Fitting an antibody to the surface of MraZ

How does an antibody grip a surface where small side chains and exposed backbone lie among charged and polar groups? Every polar atom it buries gives up water and needs a new partner. That is the problem posed by this patch of strands, loops and helices on our target, the transcriptional regulator MraZ from Burkholderia orbicola.

Here is the target: MFQGASALTLDAKGRMSVPSRYREALQGQAEGRVTVTKHPDGCLLLFPRPEWEVFRAKIAALPMDAHWWRRIFLGNAMDVDLDSAGRILVSPELRMAAGLEKEVMLLGMGSHFELWDSQTYNAKEQAAMAQGMPDALKNFTF

And here is the starting antibody Fv: VH: QITLKESGPTLVKPTQTLTLTCTFSGFSLSTIGVFLSWIRQPPGKALEWLALIFASGVTLNNPSLKSRLTVTKDTSKNQVVLTMTNMDPVDTATYYCARQDSDGYFDYWGQGTLVTVSS VL: DIQMTQSPSSLSTSVGDRVTITCRASQGISNALAWYQQKPGKAPKLLIYEASKLQSGVASRFSGSGSGTDFTFTISSLQPEDVATYFCQQALDYPATFGQGTKLEIK

A model of the two together, with the target as the first chain:
Amino acid sequence: MFQGASALTLDAKGRMSVPSRYREALQGQAEGRVTVTKHPDGCLLLFPRPEWEVFRAKIAALPMDAHWWRRIFLGNAMDVDLDSAGRILVSPELRMAAGLEKEVMLLGMGSHFELWDSQTYNAKEQAAMAQGMPDALKNFTF
Amino acid sequence: QITLKESGPTLVKPTQTLTLTCTFSGFSLSTIGVFLSWIRQPPGKALEWLALIFASGVTLNNPSLKSRLTVTKDTSKNQVVLTMTNMDPVDTATYYCARQDSDGYFDYWGQGTLVTVSS
Amino acid sequence: DIQMTQSPSSLSTSVGDRVTITCRASQGISNALAWYQQKPGKAPKLLIYEASKLQSGVASRFSGSGSGTDFTFTISSLQPEDVATYFCQQALDYPATFGQGTKLEIK
């Protein structure tokens, strides 16, 4: 289970050093194999390959009227592997799709990760904080 | 050799704005995986992380301080500036700047500067 | 926010003794933990990162262990120069959070 937030930078080729605390888990459960795709909220999703297969099956099983969502998630998916230095390459196309500059935030989301441009993430987090707690959470005990 | 040094006023009155400067040498914020954070320590209490700044000038601020914090940089001078508005006696602390790596650890610290907020 | 709780708050012991300090996280943080030494009037100094890895230039009498929520910092044989306050810090998530510290003194 992945959790936490990491401030990271991409190098000139678009490689991101995966935080050391996640590398052992990715090697152990996925042999360093990752699938990256885009998310409608403007970030990228990064899945260990076994978790990608679960997600892909769920998306493929959606009703026929969800065909654009299948295209977004499945059609933009790119398989990548951790290199020997523990980095993954984010393609130019995926960087453009998520508006990624050099500086990024990597979020552990349980079975997968979200990768955000740092400026976009900061702006969205501030906007969400300013709106206050959603009604769905008001009875939630922390 | 990596060094960081905090400078600014040591006494501030309530409601005033605090401005502190971190001057650093021996590294660049442009270096991949290197960041700078502000951290404070109230007398006799735990350290509290305030903010992180990227080389671009984008910041991540501690939510507990909301919009009171502004962190800016001048890369040509190797300086980062913390501005904190509406100071209160509870903000009395030693303020540090520290270098942060991509794994979230603080490997080099300034000596700190004590800021007292008193009427 | 992830809370970090240290034990004990203070400790007084003799030169040459083995010192053990514990740190507990309010949720699992894997091995994303650091230990810092802070001498009076000085900034913290990083000793241990990733729960157990020794920072360059740090004496081998310092060590760390643990994962998940429970972490231990050890000084195998206390030296006079080790009088300080020791803090843990979690590096899993923002905001970074620190333990309240353990003040170590020599009898």
């Amino acid at each position: 289970m992945f959790q936490g937030a990491s401030a990271l930078t991409l190098d000139a080729k678009g490689r991101m050093s995966v935080p050391s605390r996640y590398r052992e888990a990715l090697q152990g459960q996925a042999e360093g194999r990752v699938t990256v795709t885009k998310h409608p909220d403007g970030c990228l999703l990064l899945f260990p390959r076994p978790e990608w297969e679960v997600f892909r099956a769920k998306i493929a099983a959606l009703p026929m009227d969800a065909h654009w969502w299948r295209r977004i998630f499945l059609g933009n998916a790119m398989d990548v592997d951790l290199d020997s230095a523990g980095r993954i390459l984010v393609s130019p196309e995926l960087r453009m799709a998520a508006g990624l500059e050099k500086e990024v935030m990597l979020l552990g989301m349980g079975s997968h990760f979200e990768l955000w441009d740092s400026q976009t993430y900061n702006a969205k987090e501030q906007a969400a904080m300013a709106q206050g707690m959603p009604d769905a959470l008001k009875n939630f005990t922390f | 050799q990596i060094t960081l040094k905090e400078s600014g006023p040591t006494l501030v009155k309530p409601t005033q704005t605090l401005t502190l400067t971190c001057t650093f040498s021996g590294f660049s914020l442009s270096t991949i995986g290197v960041f700078l954070s502000w951290i404070r320590q109230p007398p006799g209490k735990a350290l509290e992380w305030l903010a992180l700044i990227f080389a671009s000038g984008v910041t991540l601020n501690n939510p507990s301080l909301k919009s009171r914090l502004t962190v800016t940089k001048d890369t040509s001078k190797n300086q980062v500036v913390l501005t904190m508005t509406n100071m209160d006696p509870v903000d009395t602390a030693t303020y540090y700047c520290a270098r942060q790596d991509s794994d979230g650890y603080f490997d080099y610290w300034g000596q700190g500067t004590l800021v007292t907020v008193s009427s | 926010d992830i809370q970090m709780t240290q034990s004990p708050s203070s400790l007084s012991t003799s030169v040459g003794d083995r010192v053990t300090i514990t740190c507990r996280a309010s949720q699992g943080i894997s091995n994303a933990l650091a230990w810092y030494q802070q001498k009076p009037g000085k900034a913290p100094k990083l000793l241990i990162y990733e729960a157990s890895k020794l920072q360059s230039g740090v004496a081998s009498r310092f060590s760390g262990s643990g994962s998940g929520t429970d972490f231990t910092f050890t000084i195998s044989s206390l030296q006079p120069e080790d009088v300080a306050t020791y803090f843990c810090q979690q590096a899993l998530d923002y905001p970074a959070t620190f333990g309240q510290g353990t003040k170590l003194e020599i009898k």

All the structures are computed, and every verdict on binding comes from a prediction about the interface, with nothing measured. Numbering is sequential along each chain. Each trial modifies the best design so far, the incumbent, and is compared with it.

We begin with heavy-chain S102Y, in CDR-H3, where the serine only grazes target A7 and L8. With S102Y, the predicted association with the target seems to deteriorate severely. The antibody can no longer be placed reliably, so we can only guess that the ring lacks room. We keep the starting design.

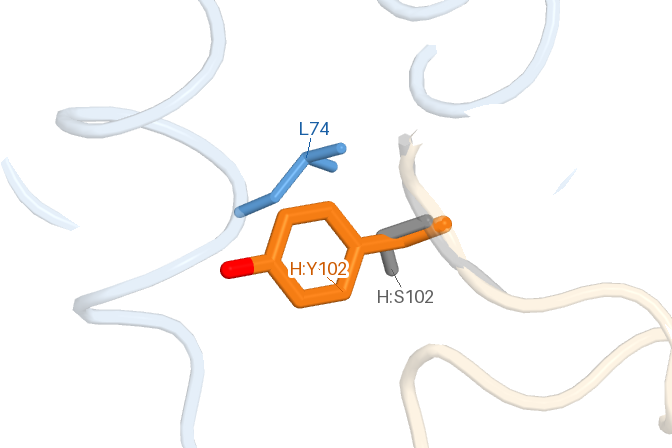
Heavy-chain S102Y is shown with target L74, the old binder laid onto the new pose, with the old side chain gray, the new one orange and the target blue. Throughout, dashed lines are the polar contacts of just the one model drawn; some don't hold up in repeat predictions, and the text doesn't count them.

Next comes heavy-chain V58Q/light-chain D93N. The valine, in CDR-H2, rests against target S118 and Q119; the aspartate, in CDR-L3, touches target G4 and hydrogen-bonds to the backbone of A5. With this pair introduced, predicted affinity falls sharply. No dependable arrangement emerges, and we cannot tell which replacement is responsible. Both are dropped.

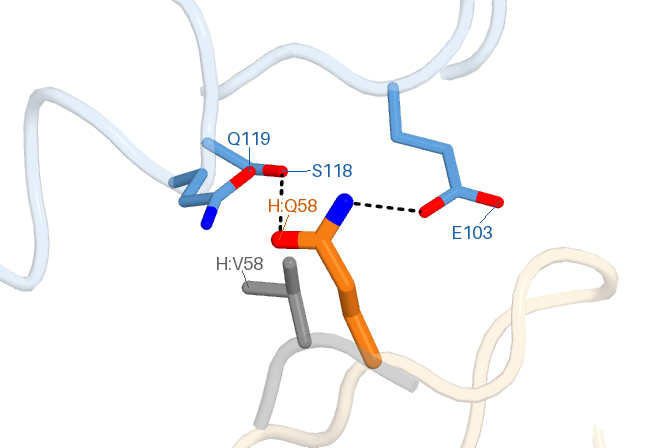
Heavy-chain V58Q is shown with target E103, S118 and Q119.

Now consider heavy-chain I32S/A55G. The isoleucine, in CDR-H1, leans on target T9, while the alanine, in CDR-H2, hydrogen-bonds through its backbone to target E103. The predicted verdict for I32S/A55G is an improvement, and this becomes the incumbent. The serine lightly brushes target T9, L10, D11 and K102, and the glycine keeps the backbone bond. Smaller residues may let these loops settle more comfortably, though neither replacement can claim the credit alone.

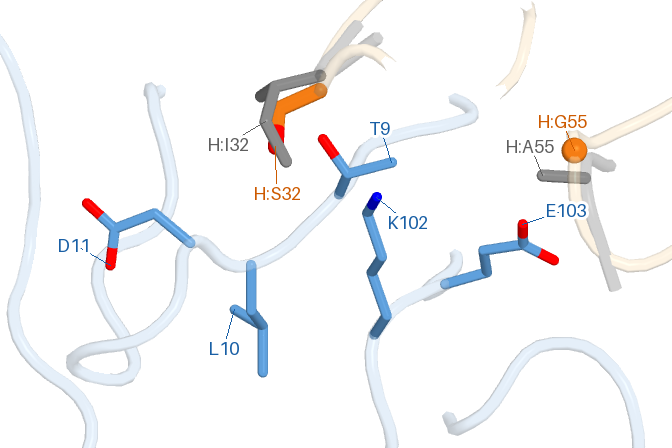
Heavy-chain I32S/A55G is shown with target T9, L10, D11, K102 and E103.

Light-chain E50Q, in CDR-L2, replaces a glutamate that hydrogen-bonds to target S20 but sits near the like charge of target E24. With E50Q, the modelled complex seems about as tightly bound. The glutamine only skims target S20, R21 and E24, while heavy-chain L52 gains contact with target A7, and light-chain Y94 with target M105. Relief from repulsion may offset the lost bond. The incumbent stays.

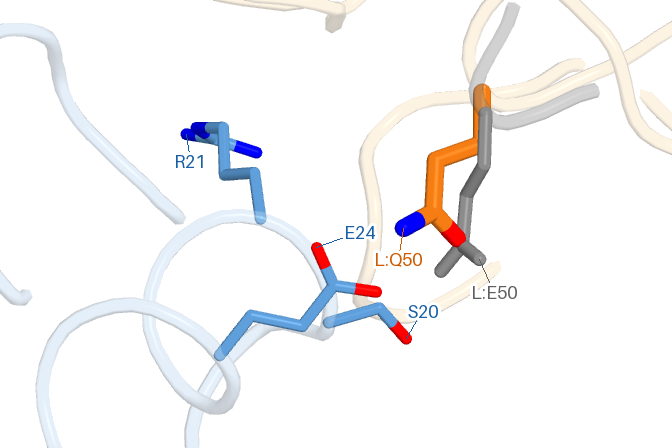
Light-chain E50Q is shown with target S20, R21 and E24.

In CDR-H2, heavy-chain F54K puts lysine in place of a ring lying against target A7, E103 and S118. F54K appears highly detrimental to predicted binding, and is discarded. The model finds no trustworthy placement. A positive charge near a glutamate sounds attractive, but a flexible lysine probably cannot supply the ring's broad nonpolar face.

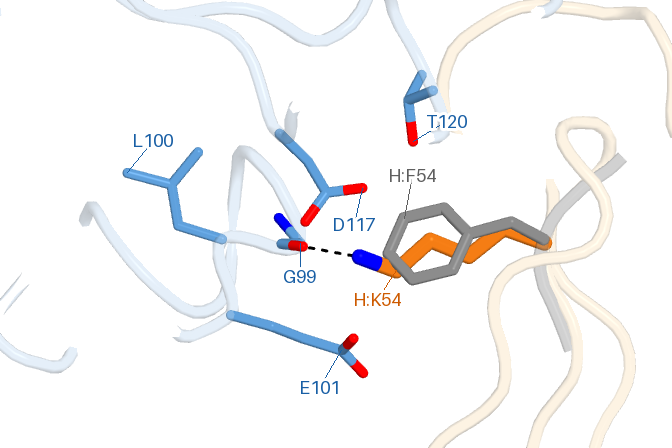
Heavy-chain F54K is shown with target G99, L100, E101, D117 and T120, the old binder laid onto the new pose.

Further along that loop, heavy-chain T59H changes a residue whose backbone hydrogen-bonds to target N122. With T59H, the computed association seems to hold. The bond survives, presumably because it needs no particular side chain. Heavy-chain L52 and K66 gain contacts with target A7 and M129 respectively, and light-chain Q27 bonds to target Q3, yet these bring no clear benefit. We keep the threonine.

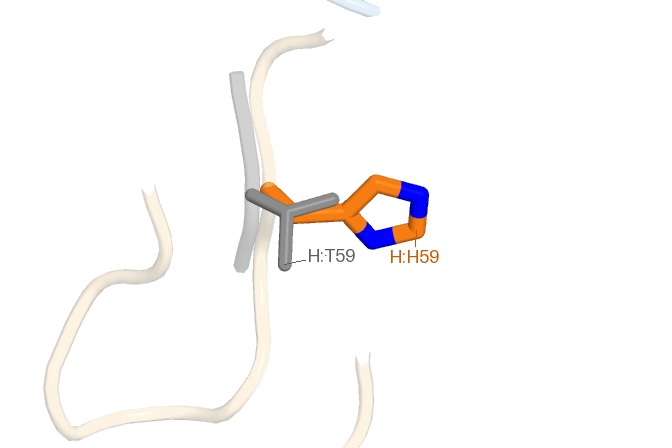
Heavy-chain T59H is shown, with no target residue near enough to draw.

Heavy-chain V58S returns us to the valine against target S118 and Q119. With V58S introduced, predicted affinity falls slightly. The serine makes a hydrogen bond to target Q119, but that apparently does not quite repay the lost packing, perhaps because water already serves both partners well. The valine stays.

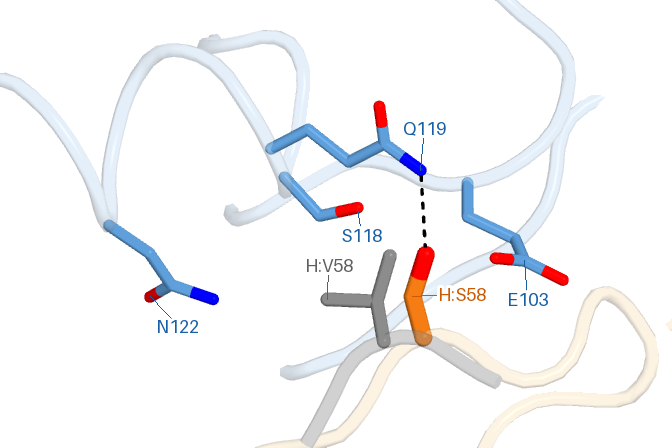
Heavy-chain V58S is shown with target E103, S118, Q119 and N122.

Now take light-chain N31K/L92F. The asparagine, in CDR-L1, has only glancing contact with target R21 and E24. The leucine, in CDR-L3, nestles against target Q3 and G4, and its backbone hydrogen-bonds to target R21 and the backbone of A5. The prediction for N31K/L92F is a large setback, with no credible pose, and neither is kept. The ring might disturb the backbone pairing, or the lysine might repel target R21; this trial cannot separate them.

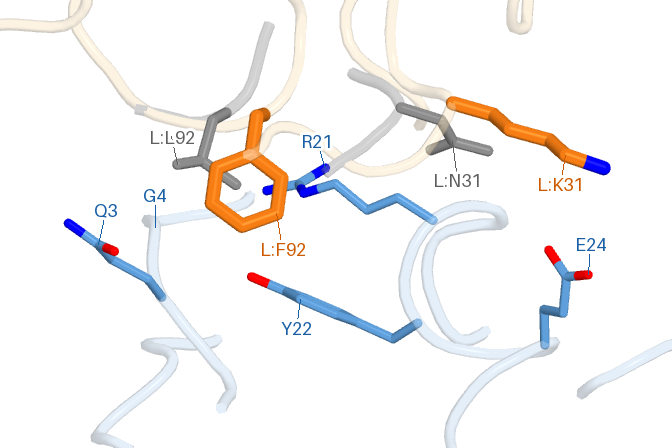
Light-chain N31K/L92F is shown with target Q3, G4, R21, Y22 and E24.

Heavy-chain F54T/light-chain G28T changes the ring that covers target A7, E103 and S118, along with a CDR-L1 glycine whose backbone bonds to target Q3. With this pair, the modelled complex seems far more loosely bound, and its geometry becomes uncertain. Losing the ring is a plausible cause, given the lysine result, but replacing the glycine could also matter. The incumbent stands.

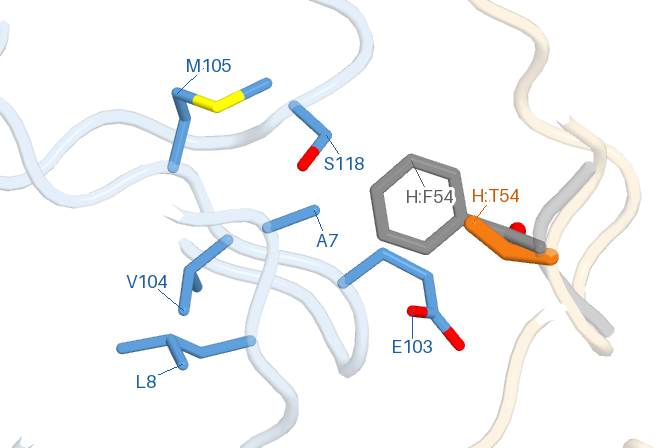
Heavy-chain F54T is shown with target A7, L8, E103, V104, M105 and S118.

Heavy-chain D103E lengthens by one methylene a CDR-H3 aspartate that hydrogen-bonds to the backbone of target S20. D103E appears beneficial to predicted binding, and joins I32S/A55G in the incumbent. The glutamate bonds to both the backbone and side chain of target S20 and lies against P19 and S20. Its extra reach seems to outweigh the loss of the bond between light-chain G28 and target Q3.

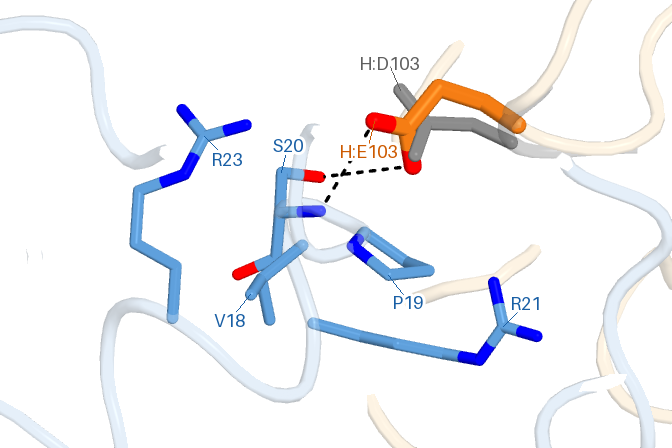
Heavy-chain D103E is shown with target V18, P19, S20, R21 and R23.

We turn to heavy-chain F35W/light-chain E50S. The phenylalanine, in CDR-H1, lies across target A7, L8 and T9, and the glutamate bonds to target S20. With this pair, the predicted association seems to deteriorate greatly, leaving no reliable pose, and both are dropped. Since glutamine is tolerated at light-chain position 50, suspicion falls on the bulky tryptophan, but serine there is never tested alone.

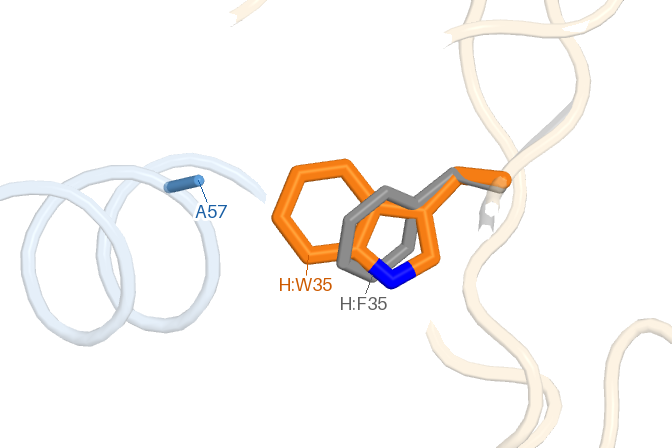
Heavy-chain F35W is shown with target A57, the old binder laid onto the new pose.

Heavy-chain S56N, in CDR-H2, replaces a serine that bonds to target E103 through both backbone and side chain. With S56N introduced, predicted affinity rises slightly, and we carry it forward. The asparagine keeps the backbone bond, rests on target E103 and hydrogen-bonds to target S118. Heavy-chain F54 and L60 now meet target M105, while heavy-chain G55 loses its bond to target E103. The longer amide probably helps by bridging strand and helix.

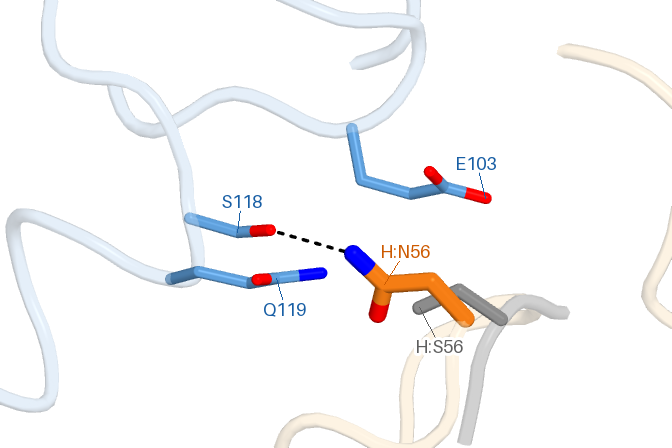
Heavy-chain S56N is shown with target E103, S118 and Q119.

Heavy-chain S32L revisits the serine that brushes target T9, L10, D11 and K102. The computed verdict for S32L is a major setback, so the serine stays. There is no dependable structure to explain it. Size alone is an incomplete answer, because the starting design accommodates isoleucine here; branching, or the replacements made since, may matter.

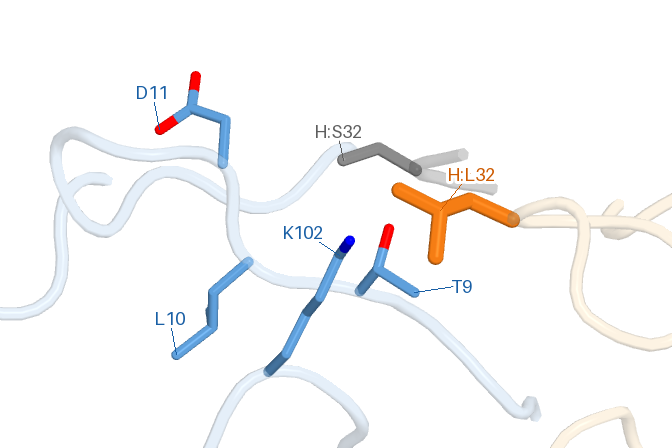
Heavy-chain S32L is shown with target T9, L10, D11 and K102.

Heavy-chain S32H puts a polar ring in place of that same lightly engaged serine. With S32H, the modelled complex seems much more loosely bound, again without a convincing placement. Polarity apparently does not make a larger residue acceptable here, and the incumbent is unchanged.

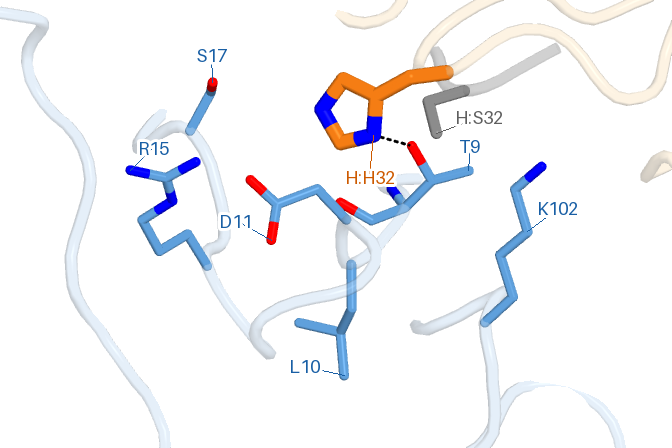
Heavy-chain S32H is shown with target T9, L10, D11, R15, S17 and K102.

Heavy-chain F54E replaces the ring that now touches target A7, E103, M105 and S118. F54E appears strongly detrimental to predicted binding, and is set aside. The antibody has no well-defined position. Repulsion from target E103 could contribute, but lysine also fares badly, so lost nonpolar packing is the likelier common cause.

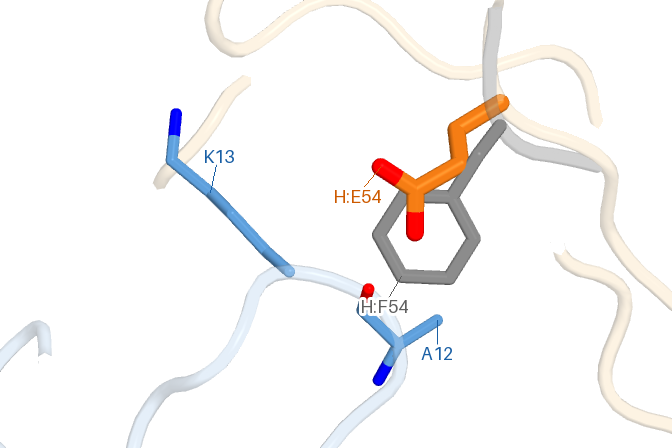
Heavy-chain F54E is shown with target A12 and K13, the old binder laid onto the new pose.

In CDR-L3, light-chain Y94W enlarges a ring that sits against target A5. With Y94W, the computed association seems to deteriorate, and we keep the tyrosine. The tryptophan instead contacts target Y121 and E125 and hydrogen-bonds to Y121. Heavy-chain L60 also meets target Y121, and the light-chain L92 backbone bonds to target R21. These added contacts do not explain the decline.

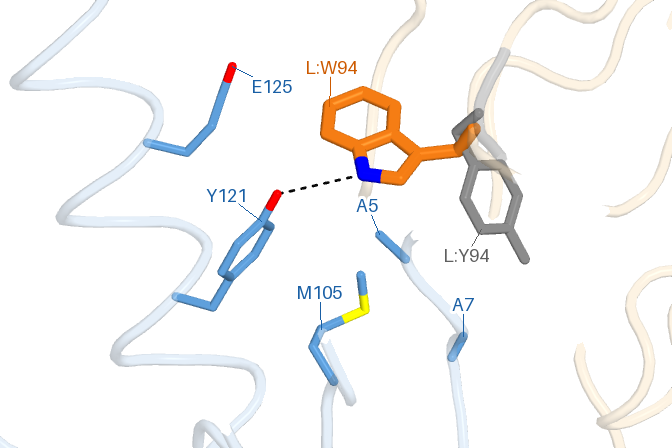
Light-chain Y94W is shown with target A5, A7, M105, Y121 and E125.

Light-chain Y94L exchanges that same ring on target A5 for a smaller, aliphatic group. With Y94L introduced, predicted affinity holds about steady, and the incumbent remains. The leucine scarcely reaches target A5. Light-chain L92 loses its contact with target G4 and its backbone pairing with A5 but bonds to R21, and heavy-chain K66 meets target M129. The gains and losses may roughly cancel.

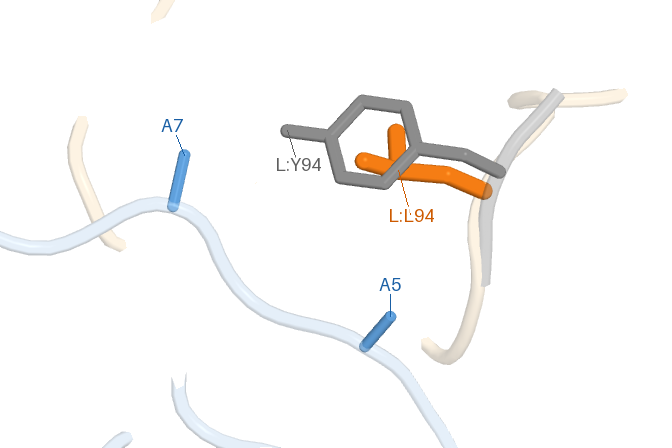
Light-chain Y94L is shown with target A5 and A7.

Heavy-chain F35I/V58Y removes the ring over target A7, L8 and T9, and adds one where valine meets target S118, Q119 and N122. The prediction for F35I/V58Y is a severe setback, with no trustworthy pose, and neither is kept. Lost packing at the first position or crowding at the second could be responsible.

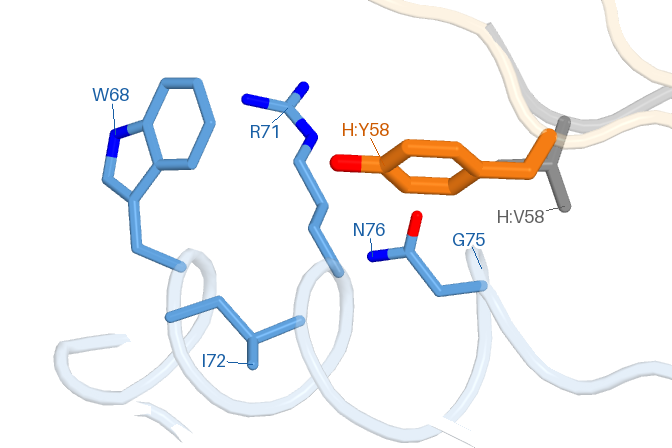
Heavy-chain V58Y is shown with target W68, R71, I72, G75 and N76, the old binder laid onto the new pose.

The best design overall therefore carries heavy-chain I32S/A55G/S56N/D103E with an unchanged light chain, and is predicted to bind far better than the start, in a confidently modelled complex.

Here is its sequence: VH: QITLKESGPTLVKPTQTLTLTCTFSGFSLSTSGVFLSWIRQPPGKALEWLALIFGNGVTLNNPSLKSRLTVTKDTSKNQVVLTMTNMDPVDTATYYCARQDSEGYFDYWGQGTLVTVSS VL: DIQMTQSPSSLSTSVGDRVTITCRASQGISNALAWYQQKPGKAPKLLIYEASKLQSGVASRFSGSGSGTDFTFTISSLQPEDVATYFCQQALDYPATFGQGTKLEIK

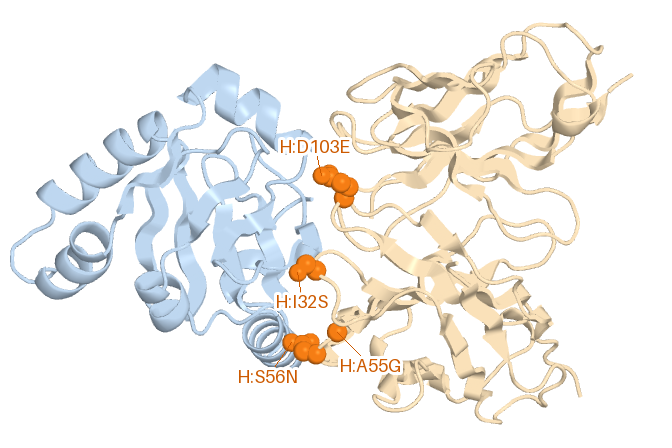
The whole final complex is shown with the target pale blue, the binder pale orange and the side chains that differ from the start as orange spheres.

So what does this target want? The predictions favor a nonpolar center, with heavy-chain F54 against target A7, E103, M105 and S118, and heavy-chain F35 across target A7 to T9. The case for F54 is stronger, since F35 is only ever changed alongside another residue. Beside them, valine at heavy-chain position 58 is slightly preferred to serine.

Around that center, they favor polar side chains with enough reach: asparagine at heavy-chain position 56 for target E103 and S118, and glutamate at heavy-chain position 103 for target S20. In the final model that glutamate also forms a salt bridge with target R23, as heavy-chain K66 does with target E125. The backbones of heavy-chain S30 and G33 bond to target K102 and T9, while light-chain L92 and D93 hold the stretch from target Q3 to A5.

The predictions also favor small residues at heavy-chain positions 32 and 55, taken together, and tolerate heavy-chain T59H and light-chain E50Q or Y94L. They argue against either charge at heavy-chain position 54, leucine or histidine at heavy-chain 32, tyrosine at heavy-chain 102 and tryptophan at light-chain 94. On this surface, they favor keeping the central rings and making modest adjustments around them.